# Antibody variants against a TrfB repressor domain

A lysine in a loop of the target, a bacterial TrfB transcriptional repressor domain-containing protein, faced acidic light-chain residues of the starting antibody Fv. Beside it, a proline, a leucine and a tryptophan offered a hydrophobic surface to the heavy chain. All structures and binding outcomes here were estimated computationally, and none was measured.

Target sequence: MTAEQFRLLRLQDTRIKPLNQWALHEIFVKGRSQRELAEELGINRSAMSQLVRKAWQRYLELPGNDTRLTTVTITIPAKYERALHAWVQDAHRLSNHPDQDKMT

Starting Fv: VH: EVQLVQSGAEVKKPGESLKISCKGSGYTKIVYYIGWVRQMPGKGLEWMGIILPGYDVIRYSPSFQGQVTISADKSITTAYLQWSSLKASDTAMYYCARLSQSRDPSLRGLWGQGTLVTVSS VL: DIVMTQTPLSSPVTLGQPASISCRSSQSLLDLLGKIELSWLQQRPGQPPRLLIYEASNRGSGVPDRFSGSGAGTDFTLKISRVEAEDVGVYYCMQDLHFPLTFGGGTKVEIK

Backbone model:
């Protein structure tokens, strides 16, 4: 997650206290481990994991991060078929988050 | 054992600068905010702002933004509150407090002893 | 900003009798993890504030059992089951869920 994407979560407008907002920034933006942050905050790892999951769900709800697929039927001139296929392949590749999806 | 020790009382004239300190003593691995609180004579408590030492995270309460500067030195666990030009209305008791969410109750709710700042001609 | 409203402003109490202090927040203090981010502080005359209660109902370190906190949502109560002479002072509620952090106006407990 980029610093810009993290800022767009607007966590200051949520029910997340300031110290937990800082911890989420360290995890999502700086890539620090949840175990390390739980120890530094003096909280249970389960509480840290719950915080991360709930913040991650908010990220998935942002416009453009929706991973739902839709199917459409369209009719186009045949000369554009290859360009359409390339665009669809790029759209799938850009919406893929393999580090999150591989864990399930 | 962790304690917050503040610098001593100050008597100043209007227009003078001042920097007061809040030093944590003892060992802790727990990350925390240091917050500064003003108590005007005979009045209640007001949050001035918070700082996360060592991470350049500083937030001011709106009425104190631009009125004071909060800073810290992580290596000696000291936070500072400073004015570039004191006013008589800055006469108050100033407390520092440590804000953590540790499961250990002994690491919650630590307060400094207070620093009395008197600004008079 | 979250407004914290305390009642009463002053609570004169006979030694050994109970005291009850109310605090109301302008918004819920329930955080994302299900914790209530409400604290109670005691300030004895001439002393710094001292933590009594955190997360609405947990006693701070070294706080006697006669102090208890309760509440949910926006309405919170601090109770002293039997007031002692050392309990004289001003009591504040405080929220640390939303920035800026805010205090209630305080309740003075005194012996009548």
């Amino acid at each position: 997650m980029t610093a810009e994407q993290f800022r767009l979560l607007r966590l200051q407008d949520t029910r997340i206290k300031p110290l937990n907002q800082w911890a989420l920034h360290e995890i999502f933006v700086k890539g620090r481990s949840q175990r390390e942050l739980a120890e530094e905050l003096g909280i249970n790892r389960s509480a840290m994991s719950q915080l991360v999951r709930k913040a991650w769900q908010r990220y998935l709800e942002l416009p453009g991060n929706d991973t739902r697929l839709t199917t459409v039927t369209i009719t186009i001139p045949a000369k554009y078929e290859r360009a359409l296929h390339a665009w669809v392949q790029d759209a799938h590749r850009l919406s893929n988050h393999p580090d999150q999806d591989k864990m399930t | 054992e962790v304690q917050l020790v503040q610098s001593g009382a100050e008597v100043k004239k209007p227009g003078e600068s001042l920097k007061i300190s809040c030093k944590g003593s003892g060992y802790t691995k727990i990350v925390y905010y240091i917050g500064w609180v003003r108590q005007m004579p005979g009045k209640g408590l007001e949050w001035m702002g918070i700082i996360l030492p060592g991470y350049d995270v500083i937030r001011y309460s709106p009425s104190f933004q631009g009125q004071v500067t909060i800073s810290a030195d992580k290596s000696i666990t000291t936070a500072y509150l400073q004015w570039s030009s004191l006013k008589a209305s800055d006469t108050a008791m100033y407390y520092c407090a440590r804000l953590s969410q540790s499961r250990d109750p002994s690491l919650r709710g630590l307060w400094g002893q207070g620093t009395l700042v008197t600004v008079s001609s | 900003d979250i407004v914290m409203t305390q009642t009463p402003l002053s609570s004169p109490v006979t030694l050994g009798q109970p005291a009850s202090i109310s605090c109301r927040s302008s918004q819920s203090l329930l955080d994302l993890l299900g914790k209530i981010e409400l604290s109670w502080l005691q300030q004895r005359p001439g002393q710094p504030p001292r933590l009594l209660i955190y997360e609405a109902s947990n006693r701070g370190s070294g706080v006697p059992d006669r102090f208890s906190g309760s509440g949910a949502g926006t309405d919170f109560t601090l109770k002293i089951s039997r007031v002692e002479a050392e309990d004289v002072g001003v009591y504040y509620c405080m929220q640390d869920l939303h920035f800026p952090l805010t205090f209630g106006g305080g309740t003075k407990v005194e012996i009548k």

Residues are numbered sequentially along each chain, rather than by an antibody convention. Each design was made from and compared with the baseline, the best design up to that point.

## 1. Light-chain E37D

Light-chain E37D was a probable improvement in predicted binding. Aspartate kept the packing and salt bridge that glutamate had made with target K17, and light-chain L33 gained contact with target A47. The shorter acid may have let the loop sit closer to the target. This design became the baseline.

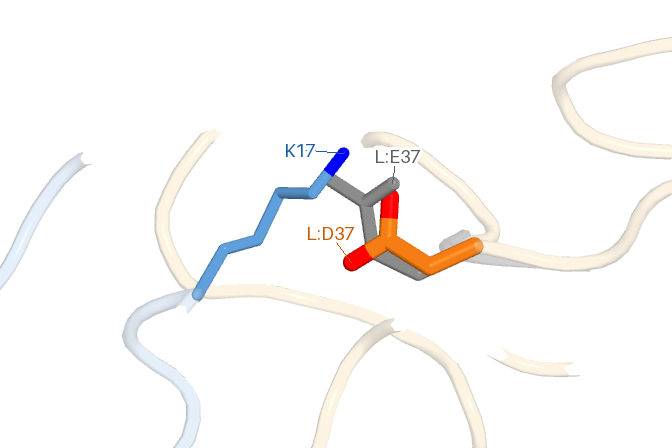
Light-chain E37D beside target K17, with the old side chain gray, the new one orange and target residues blue. Throughout, dashed lines are the polar contacts of just the one model drawn; the text follows the consensus of the predictions, so the two can differ.

## 2. Light-chain L32V

Bearing light-chain L32V, the antibody was predicted to bind more strongly. Valine kept the backbone hydrogen bond with target R15 and the packing on I16 and K54. It gave up target L51 but packed against R15 and hydrogen-bonded to Q50 through its backbone. A compact hydrophobic residue apparently fitted better here, and the mutation was retained.

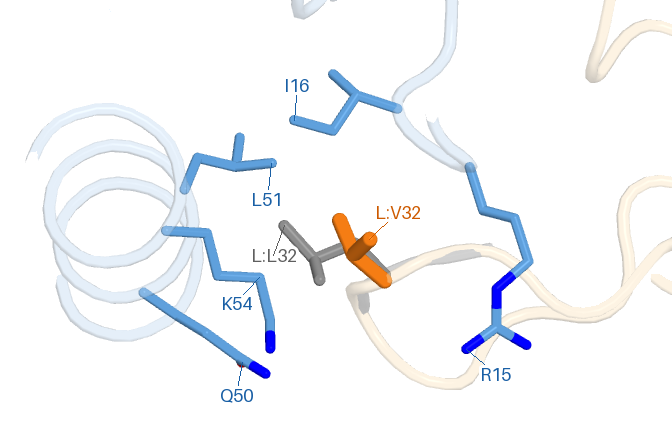
Light-chain L32V among target R15, I16, Q50, L51 and K54.

## 3. Heavy-chain S100G and R103E, light-chain L101F

Heavy-chain S100G and R103E with light-chain L101F were flagged for a possible gain in predicted affinity. Light-chain F101 reached target P18, where leucine had made no lasting contact; aromatic rings often pack well on proline. Heavy-chain E103 kept the backbone bond with target G42 but lost arginine's packing on I43 and N44. Heavy-chain position 100 still only grazed target L19. All three mutations were carried forward, with their separate contributions unresolved.

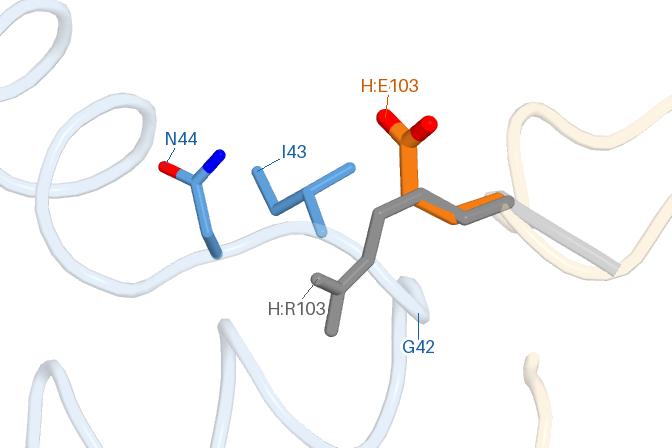
Heavy-chain R103E beside target G42, I43 and N44.

## 4. Heavy-chain L52V

Heavy-chain L52V registered as a predicted regression from the baseline. Leucine had rested against target W22, whereas valine only brushed target L19, probably being too short to reach the indole ring. A new hydrogen bond from heavy-chain Y33 to the backbone of target L19 did not compensate, and leucine stayed.

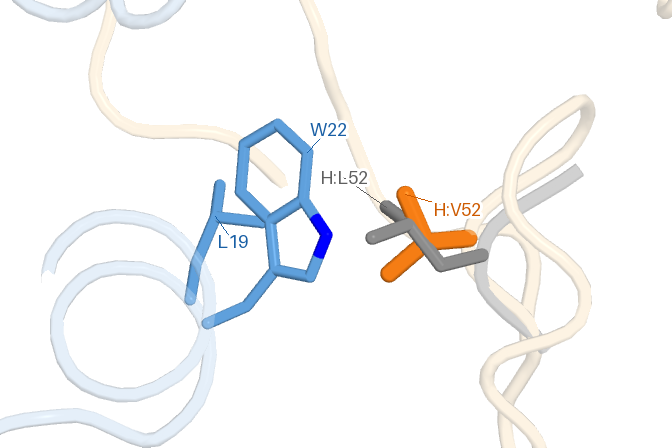
Heavy-chain L52V with target L19 and W22.

## 5. Light-chain K35N

The computed change in binding for light-chain K35N was a decrease. Neither residue touched the target consistently. Elsewhere, heavy-chain S102 and E103 gained contacts, and heavy-chain R108 no longer lay near the like charge of target K17. These seemingly favorable shifts did not explain the loss, and the mutation was dropped.

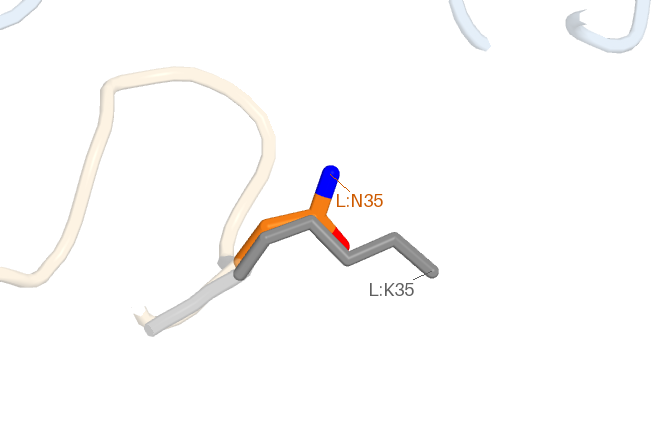
Light-chain K35N, with no target residue near enough to be drawn.

## 6. Light-chain L33K and L97I

Light-chain L33K with L97I probably caused a large impairment in predicted binding. No reliable bound arrangement emerged. In the baseline, light-chain L33 lay against target A47, Q50 and L51, and light-chain L97 against target R15 and K17. A charge on the first, largely nonpolar patch may have been costly, though isoleucine's branching could also have mattered. Both leucines stayed.

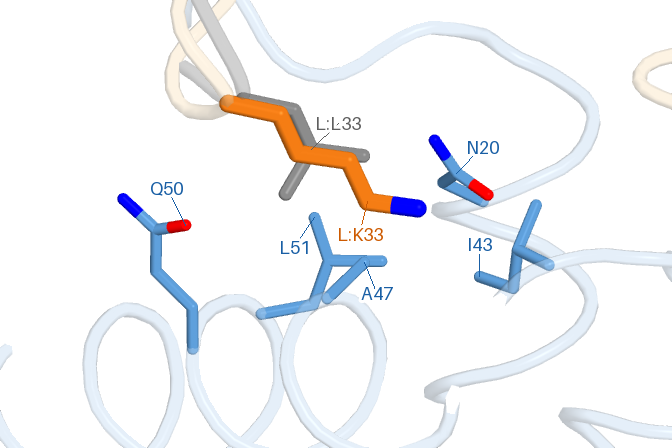
Light-chain L33K laid onto the baseline pose, with target N20, I43, A47, Q50 and L51.

## 7. Heavy-chain G100L, light-chain D37S and D96S

With heavy-chain G100L and light-chain D37S and D96S, the antibody was expected to bind far less strongly. The serines lost the aspartates' salt bridges to target K17, although light-chain D31 formed one instead. The new leucine packed on target L19, while heavy-chain I30 lost target L41 and heavy-chain V31 lost its backbone bond with target E40. Lost charge pairing, added bulk or both could have been responsible. The baseline was unchanged.

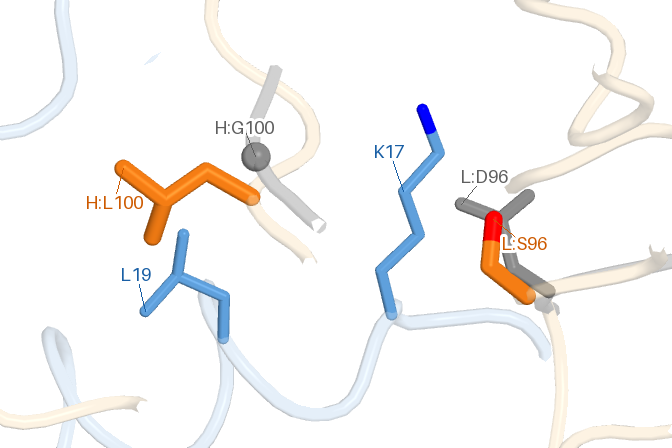
Heavy-chain G100L and light-chain D96S with target K17 and L19.

## 8. Heavy-chain Y33F and G100R, light-chain D31Y

Heavy-chain Y33F and G100R with light-chain D31Y raised a flag for a large loss of predicted affinity. The complex could not be modelled with confidence. Phenylalanine lacked the hydroxyl with which heavy-chain Y33 presumably bonded to the backbone of target P18. The other mutations put large side chains where small ones had skimmed target L19, R15 and K17, possibly crowding the interface. None was kept.

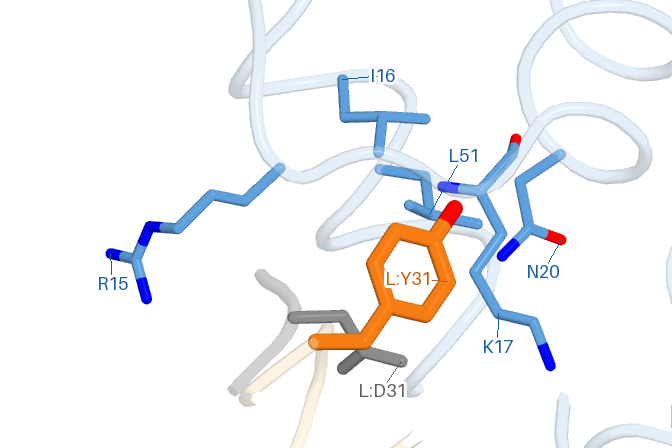
Light-chain D31Y laid onto the baseline pose, with target R15, I16, K17, N20 and L51.

## 9. Heavy-chain G100S, light-chain V32L

Heavy-chain G100S with light-chain V32L entered the series as a large predicted regression. Serine, like glycine, hardly met target L19. Leucine lost valine's packing on target R15, and gains at heavy-chain Q101 and E103 did not offset the changes. This agreed with design 2 but did not isolate the role of glycine. The baseline stood.

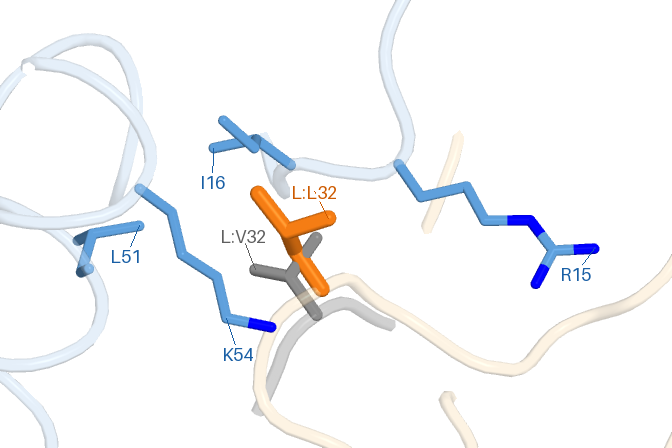
Light-chain V32L among target R15, I16, L51 and K54.

## 10. Heavy-chain Q101N, light-chain H98F

For heavy-chain Q101N with light-chain H98F, computed binding increased. Asparagine kept the hydrogen bond to target N20, added one to K17, and exchanged packing on I43 for K17 and L19. Phenylalanine settled against target R15, which histidine had only brushed. The shorter amide may have suited the lysine, and the phenyl ring the arginine's long side chain. Both mutations joined the baseline.

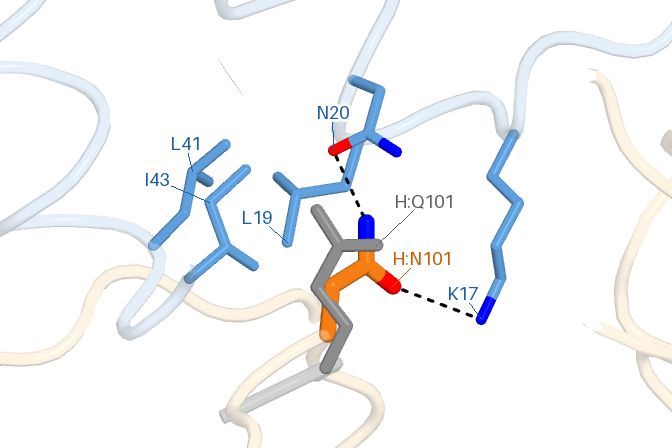
Heavy-chain Q101N among target K17, L19, N20, L41 and I43.

## 11. Heavy-chain Y33K, light-chain D37I

Heavy-chain Y33K with light-chain D37I was a probable severe impairment in modelled binding. The antibody's placement became uncertain. The mutations removed a ring covering target P18 and L19 and an acid paired with target K17, while adding positive charge near that lysine. Either could have accounted for the loss, and neither was retained.

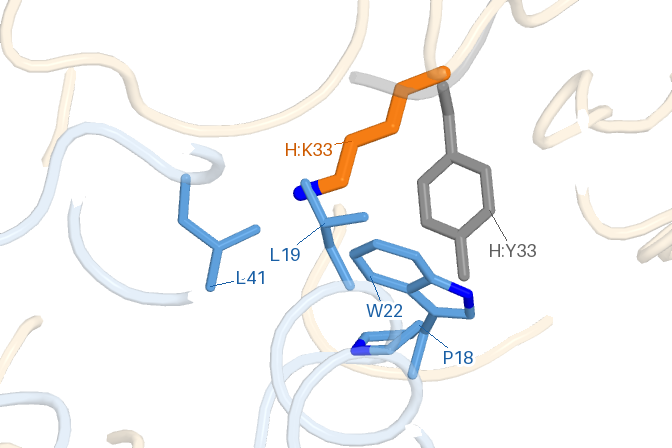
Heavy-chain Y33K laid onto the baseline pose, with target P18, L19, W22 and L41.

## 12. Heavy-chain Y55Q, light-chain F98D and F101I

Carrying heavy-chain Y55Q and light-chain F98D and F101I, the antibody was predicted to bind much less strongly. No dependable complex was obtained. The replaced rings had lain against target W22, R15 and P18, respectively, which suggested that aromatic packing mattered at one or more of these positions. All three rings stayed.

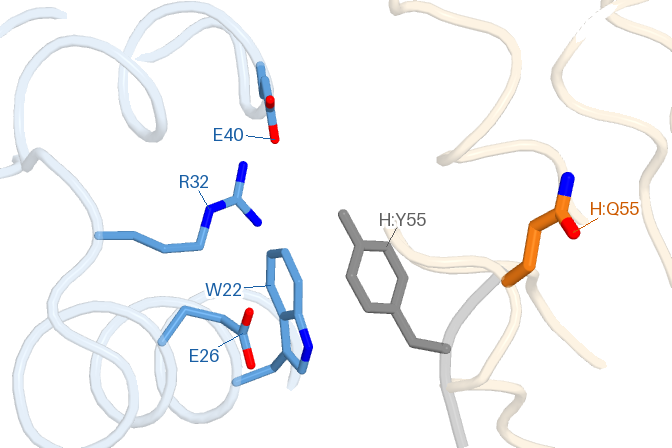
Heavy-chain Y55Q with target W22, E26, R32 and E40.

## 13. Heavy-chain Y55I, light-chain D37E

Heavy-chain Y55I with light-chain D37E was flagged for a possible loss of predicted affinity. Isoleucine lost tyrosine's contact with target W22, and heavy-chain Y33 ceased packing on target P18. Glutamate preserved the salt bridge to target K17 but had been the less favored acid in design 1, so both mutations may have contributed. They were set aside.

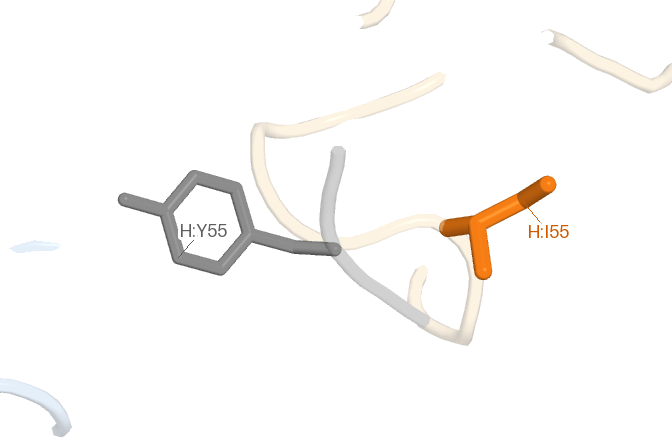
Heavy-chain Y55I, with the baseline antibody laid onto the new pose and no target residue near enough to be drawn.

## 14. Heavy-chain E103R

Heavy-chain E103R registered essentially no predicted change from the baseline. Arginine kept the backbone bond with target G42 and a hydrogen bond to N44, while its packing shifted from I43 and N44 to G42. Tolerance of either charge suggested that the gain in design 3 owed more to its other mutations. Glutamate was retained.

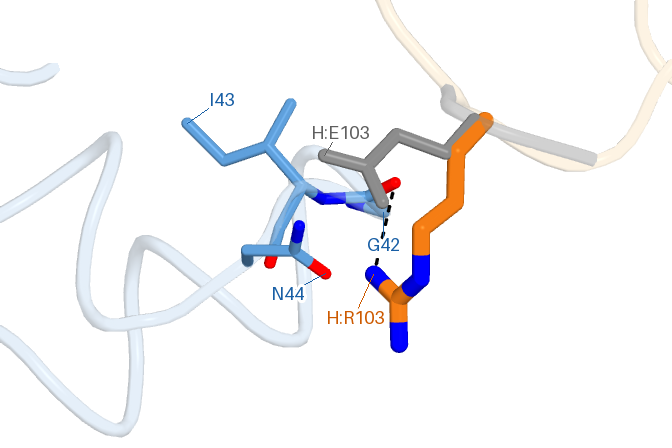
Heavy-chain E103R beside target G42, I43 and N44.

## 15. Heavy-chain I30Y and V31L, light-chain D37Y

The computed change in binding for heavy-chain I30Y and V31L with light-chain D37Y was a large decrease. The new contacts could not be assigned reliably. Larger residues may have disturbed the fit of heavy-chain I30 on target L41 and heavy-chain V31 on target W22 and E40. Tyrosine also could not supply aspartate's charge to target K17. None was carried forward.

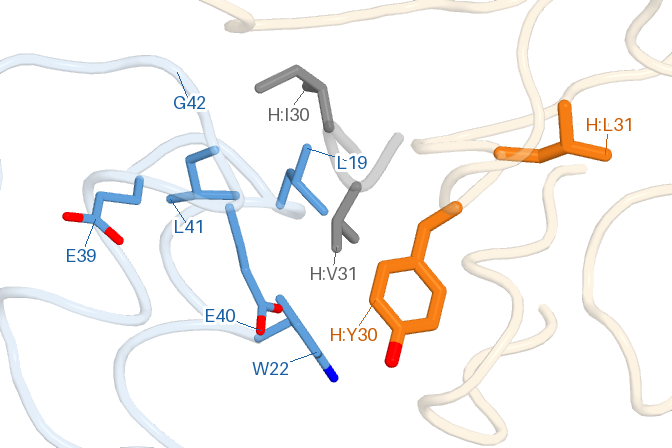
Heavy-chain I30Y and V31L laid onto the baseline pose, with target L19, W22, E39, E40, L41 and G42.

## Final design and target preferences

Design 10 was the best overall, with predicted binding far better than that of the starting Fv. It carried heavy-chain S100G, Q101N and R103E, and light-chain L32V, E37D, H98F and L101F.

Final Fv: VH: EVQLVQSGAEVKKPGESLKISCKGSGYTKIVYYIGWVRQMPGKGLEWMGIILPGYDVIRYSPSFQGQVTISADKSITTAYLQWSSLKASDTAMYYCARLGNSEDPSLRGLWGQGTLVTVSS VL: DIVMTQTPLSSPVTLGQPASISCRSSQSLLDVLGKIDLSWLQQRPGQPPRLLIYEASNRGSGVPDRFSGSGAGTDFTLKISRVEAEDVGVYYCMQDLFFPFTFGGGTKVEIK

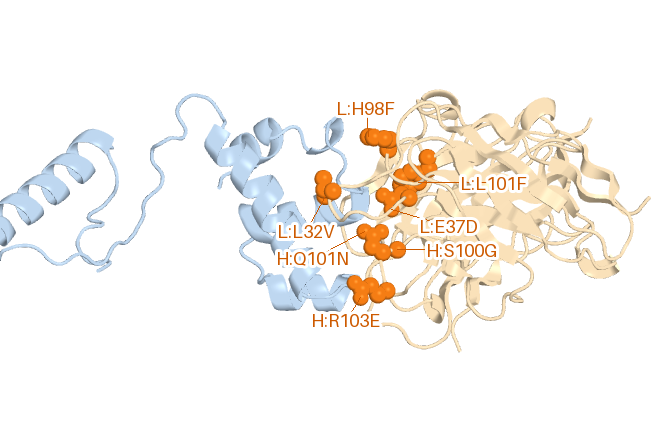
The final complex, with the target pale blue, the antibody pale orange and side chains that differ from the start as orange spheres.

The predictions favored surrounding target K17 with short polar side chains: aspartates at light-chain 37 and 96, and asparagine at heavy-chain 101. Nearby, they favored compact valine at light-chain 32 against target R15 and I16, and leucine at light-chain 33 against target A47 and L51. The best design placed aromatic rings at light-chain 98 against target R15, and at light-chain 101 and heavy-chain 33 against target P18. Heavy-chain V31, L52 and Y55 covered target W22, while heavy-chain 103 accepted either glutamate or arginine.

Among these preferences, only light-chain D37 and V32 and heavy-chain L52 were isolated by single mutations; the rest were inferred from combinations. With that limit, the predictions argued against removing the acids around target K17, shortening heavy-chain L52, replacing the aromatic rings, putting charge on hydrophobic patches, or adding bulk at heavy-chain 30, 31 and 100.